Substitutions in a nanobody against a bacterial DUF5666 protein

The target was a bacterial DUF5666 domain-containing protein.

Target sequence: MSAFIRTIQGEIFGIDHNKKHFSLVVKEFRGGISQNKKIDFLLDANVGITDISNQQIKLVGLKADDKVEIGYIRDKSQRIAQSIKIIS

Starting nanobody, numbered sequentially along the chain: EVQLLESGGGEVQPGGSLRLSCAASGFTISSYRMSWYRQAPGKQREWVSTIMTSGTTLYAESVKGRFTISRDNAKNTLYLQMSSLRAEDTAVYYCARHPPGYSSPPDFLSPAVWGQGTLVTVKP

Folding the sequences together gives this model.
């Protein structure tokens, strides 16, 4: 049985190479109101990171304000990114 | 030369409104993540709001719903519209430019260019 992979799109807010995590800005709708929210991700040891042309890149190739799609799983209260694709 | 010049500060009664401006020169404002910070007397400088290159906005919890960050790319100017002002909003407000993002915090999260600030005083 495999873990459910969730996806979400947003903009890279910050990346911490030492702690292997990053944050994403996403739109959140609550009660008909749209707000921007920052959420945190841990990086899976085998995370796949690809650019807009689907070429594999390293974490240093990912920059702030990149629009990305994140494939992730939830482990308790943590989001663990399995894939990161630059989409614009 | 890269410069940021804040204006629009002044005295205001509680519940009042004020619009701060930050005129940018030497660079295109829409190409950089831009922020407002503030520093009350005797306190550390604290983050207020950020506008990302995409136009996406973020706010500190203490100002959500009361402050609006915006920019006018034709005038190369950043704004902070403040409403429902409170005594605790009294501070020197700073406009700041973040460096282009290629690497990890804190280099990315820390602004590299700062204005001189404009004083906002909310009277008791």
């Amino acid at each position: 049985m495999s873990a459910f992979i969730r996806t979400i799109q947003g903009e890279i807010f910050g990346i911490d190479h030492n702690k292997k995590h990053f944050s994403l800005v996403v739109k959140e709708f609550r009660g008909g109101i749209s707000q921007n929210k920052k959420i945190d991700f841990l990086l899976d040891a085998n995370v796949g990171i690809t650019d807009i042309s689907n070429q594999q890149i390293k974490l240093v190739g990912l920059k702030a304000d990149d629009k990305v799609e994140i494939g992730y799983i939830r482990d308790k209260s943590q989001r663990i990114a399995q894939s990161i694709k630059i989409i614009s | 030369e890269v410069q940021l010049l804040e204006s629009g500060g002044g005295e205001v009664q509680p519940g009042g409104s004020l619009r701060l401006s930050c005129a940018a020169s030497g660079f295109t404002i829409s190409s950089y993540r831009m922020s407002w910070y503030r520093q009350a007397p005797g306190k550390q400088r604290e983050w207020v709001s950020t506008i990302m290159t995409s136009g996406t906005t973020l706010y500190a919890e203490s100002v959500k719903g009361r402050f609006t960050i915006s920019r006018d790319n034709a005038k190369n100017t950043l704004y902070l519209q403040m409403s429902s002002l409170r005594a605790e909003d009294t501070a020197v407000y700073y406009c700041a430019r973040h460096p282009p993002g290629y690497s990890s915090p804190p280099d990315f999260l820390s602004p590299a260019v700062w204005g001189q600030g404009t004083l906002v005083t909310v009277k008791p």

All structures and effects on binding described here were computed, and none was tested by experiment.

The first mutant changed F to A at position 108 in the binder's CDR3, where the ring had rested on target F13, G14 and A64. Predicted binding was about the same, so the starting design remained the current lead. The alanine made no steady contact, binder L109 left target F13, and binder P106 reached target D16. The ring therefore seemed dispensable.

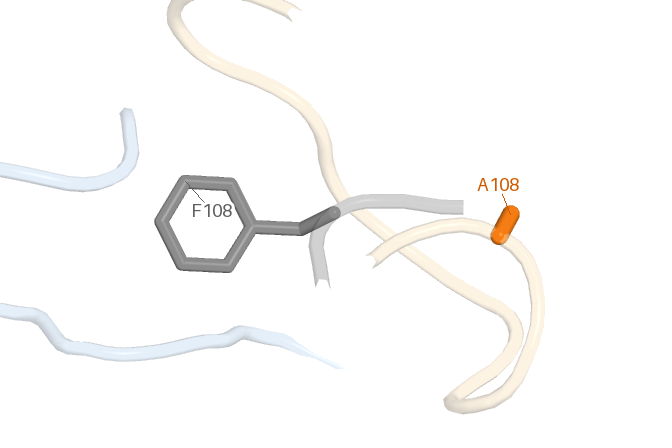
F108A, with the old binder overlaid on the new pose, the old side chain gray and the new one orange; target residues, blue in other close-ups, are too distant to appear. The close-ups each come from a single predicted structure, whose polar contacts are dashed; a bond that most other predictions lack is treated as absent in the text.

Next came T to Y at position 56 in CDR2, replacing a hydrogen bond partner of target E11. Predicted affinity was lower. The mutant could not be placed reliably on the target, but tyrosine was probably too long to reproduce the threonine's bond.

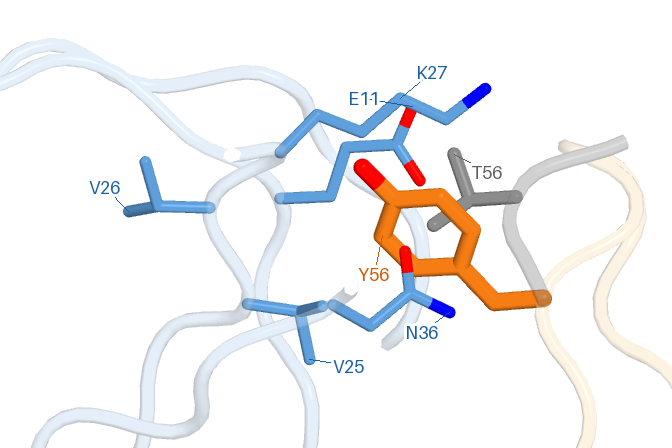
T56Y with target E11, V25, V26, K27 and N36.

The substitution L to V at position 58 shortened a CDR2 side chain that lay against target F13, V25 and N36. This was a poorer predicted binder, with an uncertain pose. Valine may have lacked the reach to cover that largely nonpolar patch.

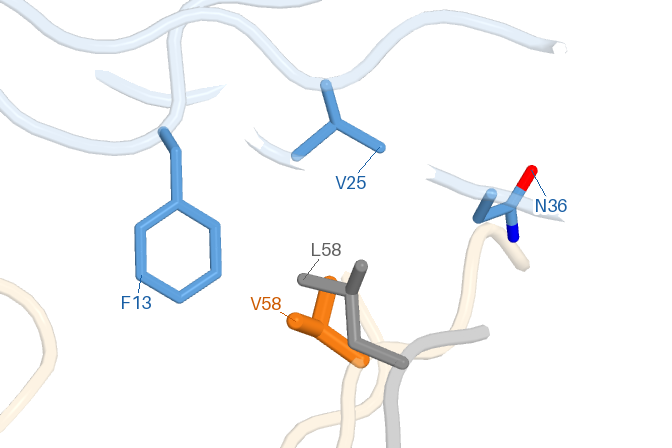
L58V with target F13, V25 and N36.

A double mutant combined M to F at position 52 in CDR2 with G to Y at position 101 in CDR3. The methionine had touched target E11, V25 and D65, while the glycine only grazed target A64. The pair was predicted to destabilize the complex. No dependable structure emerged, and either larger residue could have been responsible.

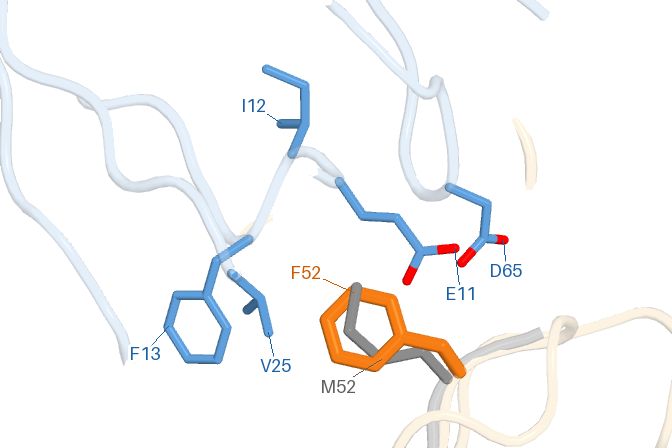
M52F with target E11, I12, F13, V25 and D65.

Another paired M to T at position 52 with L to M at position 109, altering the same methionine and a CDR3 leucine that touched target F13. Predicted binding was weaker. The pose was unresolved; a small, polar threonine might cover less of the target, but the two effects could not be separated.

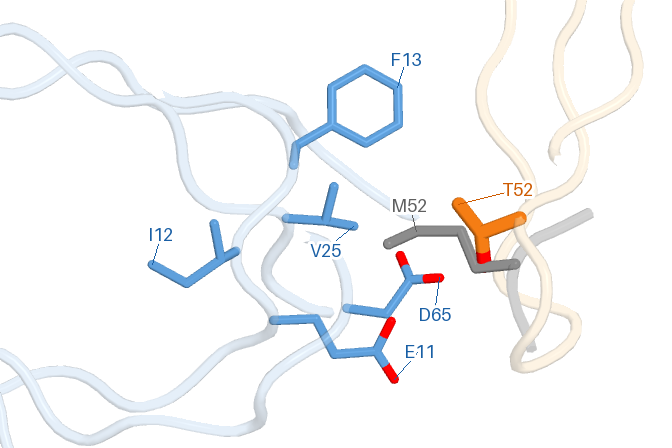
M52T with target E11, I12, F13, V25 and D65.

M to L at position 52 then changed only the residue lying on target E11, V25 and D65. The mutant was inferior by the score and had no reliable pose. Since leucine is also hydrophobic, side-chain shape probably mattered here.

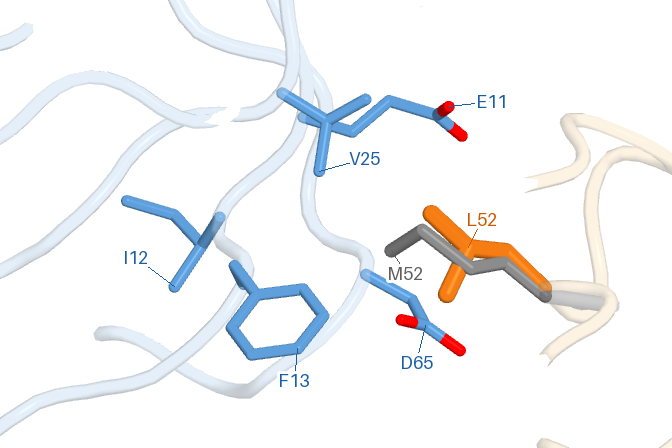
M52L with target E11, I12, F13, V25 and D65.

In CDR1, R to Q at position 33 replaced an arginine that hydrogen-bonded to the backbone of target I12 and F13, leaned on F13 and formed a salt bridge with target D65. Predicted affinity was higher, and this mutant became the current lead. The glutamine hydrogen-bonded to the F13 backbone and to D65, while binder T50 gained contact with target F13 and binder F108 lost target G14. Burying a large, charged arginine may have cost more than its salt bridge returned.

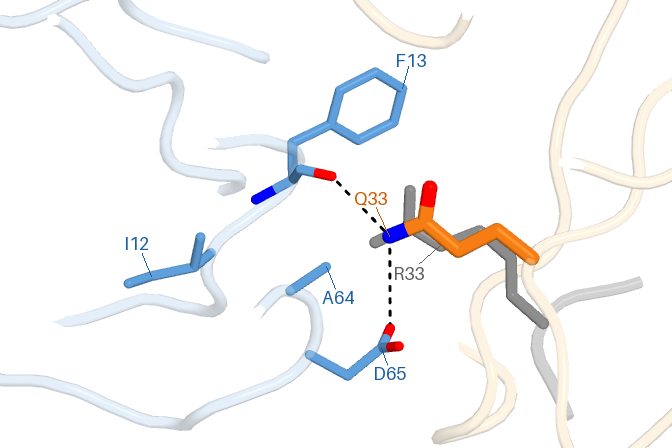
R33Q with target I12, F13, A64 and D65.

With binder Q33 in place, T to P at position 56 replaced a residue that bonded to target E11 and touched target N36. Predicted binding was far weaker, and the model offered no trustworthy pose. Proline lacks a hydroxyl and restricts the backbone, so it may have both removed the bond and distorted CDR2.

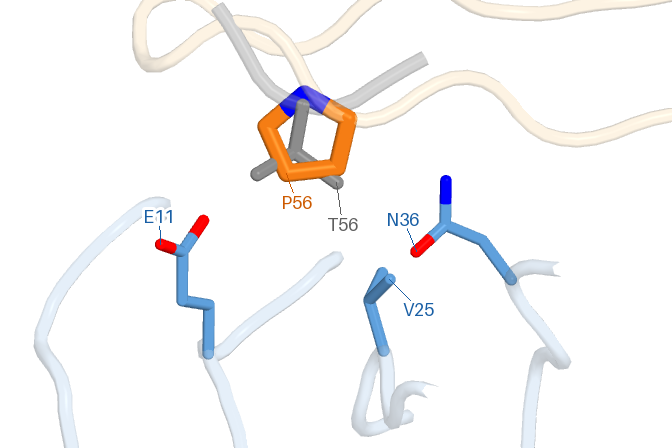
T56P with target E11, V25 and N36.

M to F at position 52 was then made alone in the current lead, where the methionine touched target F13, V25 and D65. The result was a much poorer predicted binder. Its placement was uncertain, though the rigid ring may have fitted badly alongside binder Q33.

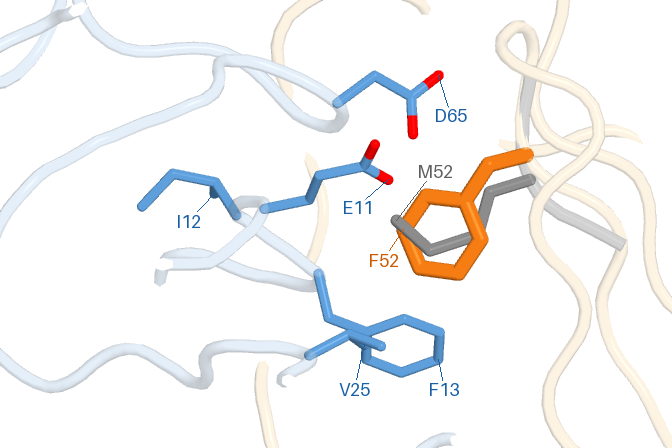
M52F with target E11, I12, F13, V25 and D65.

The following mutant joined Q to M at position 33 with M to F at position 52. The glutamine had bonded to target F13 and D65, and the methionine had touched both, along with V25. Together they were predicted to stabilize the complex, and both were carried forward. Binder M33 lay against target F13, A64 and D65, while binder F52 spread across target E11, I12, F13, V25 and D65. Binder W47 gained target F13, binder L58 gained target K38, and binder T56 lost target N36. The ring that had fared so poorly with Q33 was thus accommodated with M33, perhaps because a flexible, nonpolar neighbor let it settle.

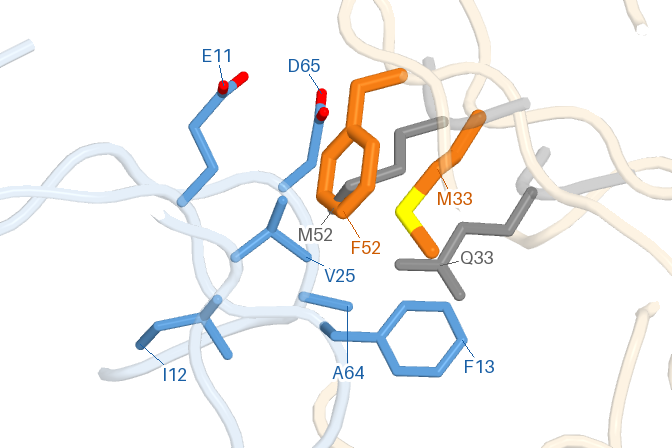
Q33M and M52F with target E11, I12, F13, V25, A64 and D65.

F to M at position 108 replaced a ring that now touched target F13 and G14. Predicted binding was stronger, making this mutant the current lead. The methionine only brushed target D16, so its contacts did not explain the gain. As with the earlier alanine, the ring appeared unnecessary.

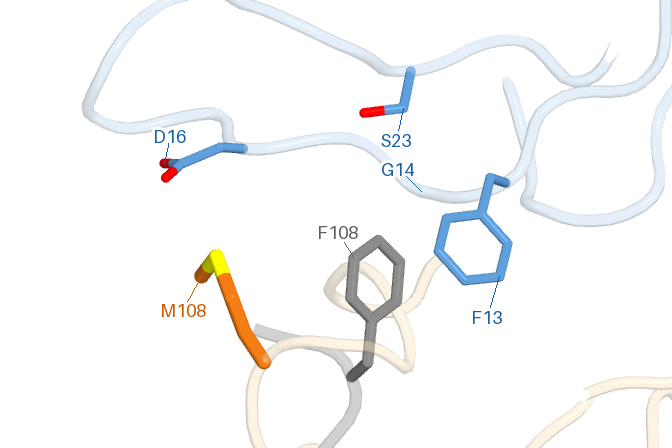
F108M with target F13, G14, D16 and S23.

T to A at position 53 altered a CDR2 residue that sat against target D65 and hydrogen-bonded to it through both backbone and side chain. Predicted affinity was much lower. Alanine kept only the backbone bond, and binder M33 and T56 lost packing against target D65 and E11, respectively. New contacts with target F13, I15 and V60 did not compensate, suggesting that the threonine hydroxyl was an important anchor.

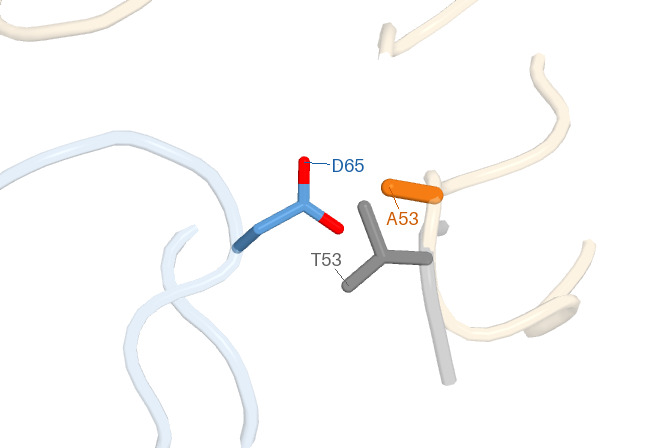
T53A with target D65.

L to F at position 58 came together with Y to V at position 102 in CDR3. The leucine had touched target F13, V25 and K38, and the tyrosine had skimmed target K63. Predicted affinity was essentially unchanged, and the current lead was kept. Binder F58 added target N36 and K37, and binder V102 made a backbone-to-backbone hydrogen bond with target A64. However, binder F52 lost target I12 and binder D107 lost its salt bridge to target K38, so gains and losses may have canceled.

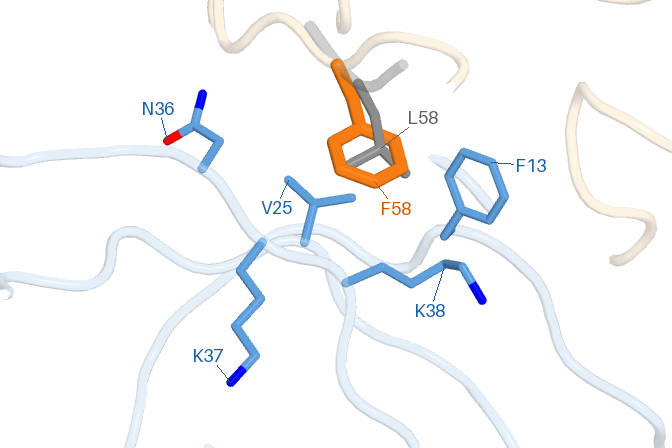
L58F with target F13, V25, N36, K37 and K38.

M to R at position 33 and M to F at position 108 restored two starting residues. Binder M33 had rested on target A64 and D65, with binder M108 just reaching target D16. The mutant was far inferior by the score and lacked a credible pose. Undoing the gain at 108 probably contributed, and arginine may also have crowded binder F52.

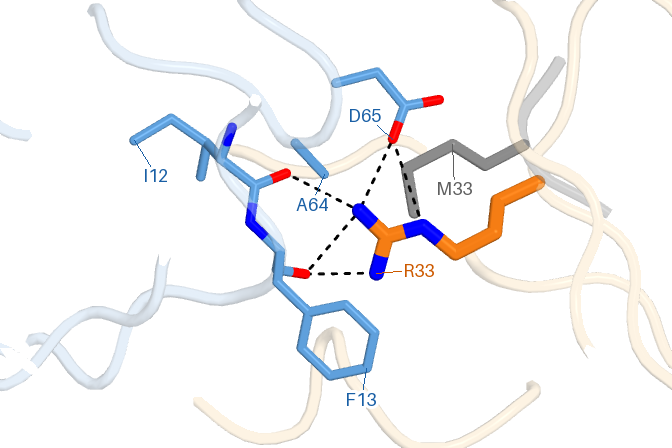
M33R with target I12, F13, A64 and D65.

Next, F to L at position 52 accompanied Y to I at position 102. The phenylalanine had covered target E11, I12, F13, V25 and D65, whereas the tyrosine hardly met target K63. This pair was predicted to destabilize the complex greatly. The pose was undetermined; losing the broad contact at 52 was a plausible cause, although neither substitution was isolated.

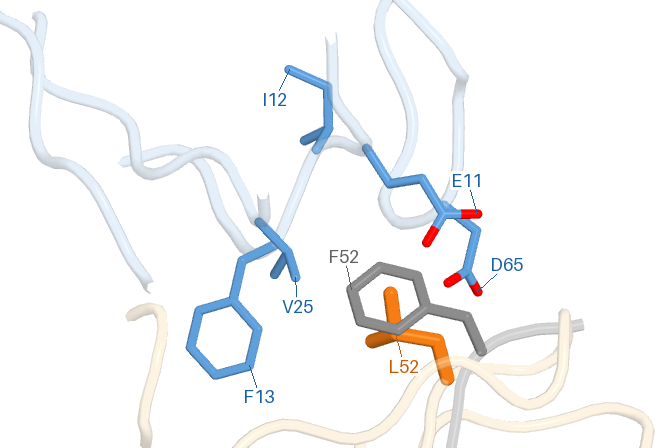
F52L with target E11, I12, F13, V25 and D65.

G to R at position 101 put a long, charged side chain where glycine had lightly touched target K63. Predicted binding was weaker. The arginine formed a salt bridge with target D66, but the binder shifted, pulling its P105 off target G14 and its P106 and D107 off target F13. The new charge pair apparently came at the expense of CDR3 packing.

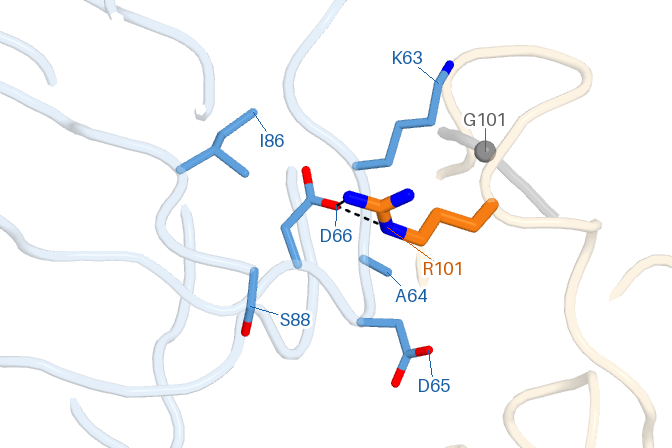
G101R with target K63, A64, D65, D66, I86 and S88.

M to L at position 33 exchanged the residue on target A64 and D65 for a branched one. This made a poorer predicted binder. Leucine kept both contacts, but binder D107 lost target F13. The local contacts left the result unexplained, although leucine may have adapted less readily to the space.

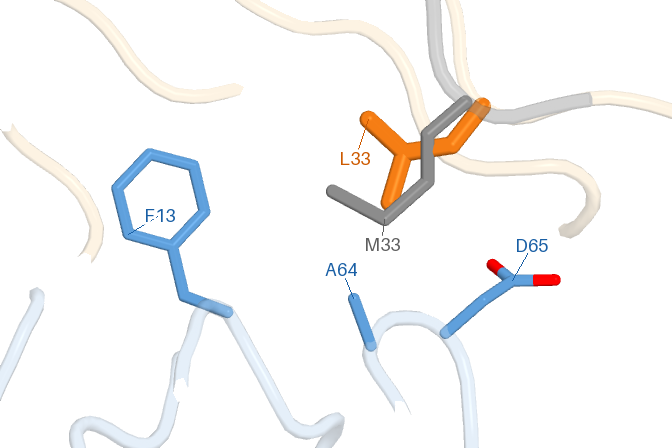
M33L with target F13, A64 and D65.

P to S at position 105 and P to A at position 106 replaced CDR3 prolines that lay on target G14 and F13, respectively. Predicted affinity was lower. The serine only grazed target I15 and D16, the alanine scarcely reached D16, and binder D107 lost target F13. One or both prolines probably helped hold the loop against the target.

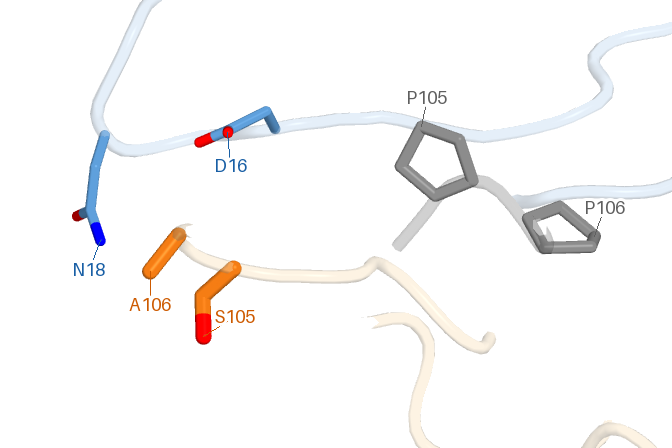
P105S and P106A with target D16 and N18, the old binder overlaid on the new pose.

The best design overall carried R to M at position 33, M to F at position 52 and F to M at position 108. Its predicted binding was far stronger than that of the starting nanobody, and its interface was modeled with confidence.

Final sequence: EVQLLESGGGEVQPGGSLRLSCAASGFTISSYMMSWYRQAPGKQREWVSTIFTSGTTLYAESVKGRFTISRDNAKNTLYLQMSSLRAEDTAVYYCARHPPGYSSPPDMLSPAVWGQGTLVTVKP

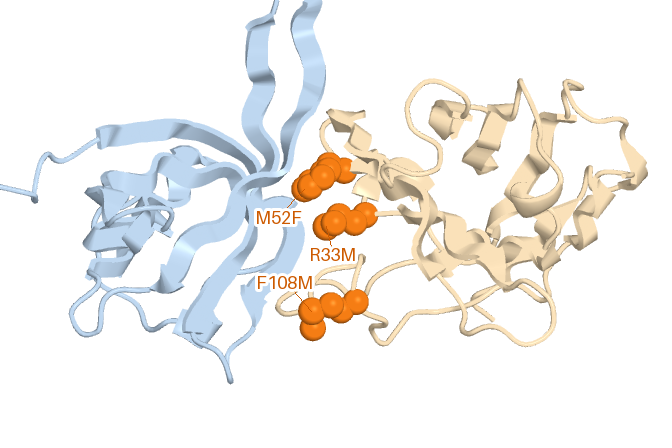
The whole final complex, with the target pale blue, the binder pale orange and the side chains that differ from the start as orange spheres.

For this target, the predictions favored nonpolar cover over target F13 and V25, bordered by short polar side chains. Binder F52 and L58 covered both residues, with binder W47, T50, P106 and D107 also gathered around F13. The aromatic ring at binder position 52 did best with a flexible methionine at 33. At the border, the favored design kept small hydroxyl residues: binder T53 for target D65, and binder S54 and T56 for target E11. The backbone of binder T57 bonded to target N36, and the acidic binder D107 paired with target K38. In CDR3, the predictions favored glycine at 101, the proline pair at 105 and 106, and methionine at 108.

They disfavored removing the hydroxyl at binder position 53, placing tyrosine or proline at 56, shortening 58, and combining F52 with glutamine, arginine or leucine at 33. Nor was a salt bridge reason enough to choose a residue: arginine made one at both 33 and 101, yet predicted binding was stronger with an uncharged residue at each.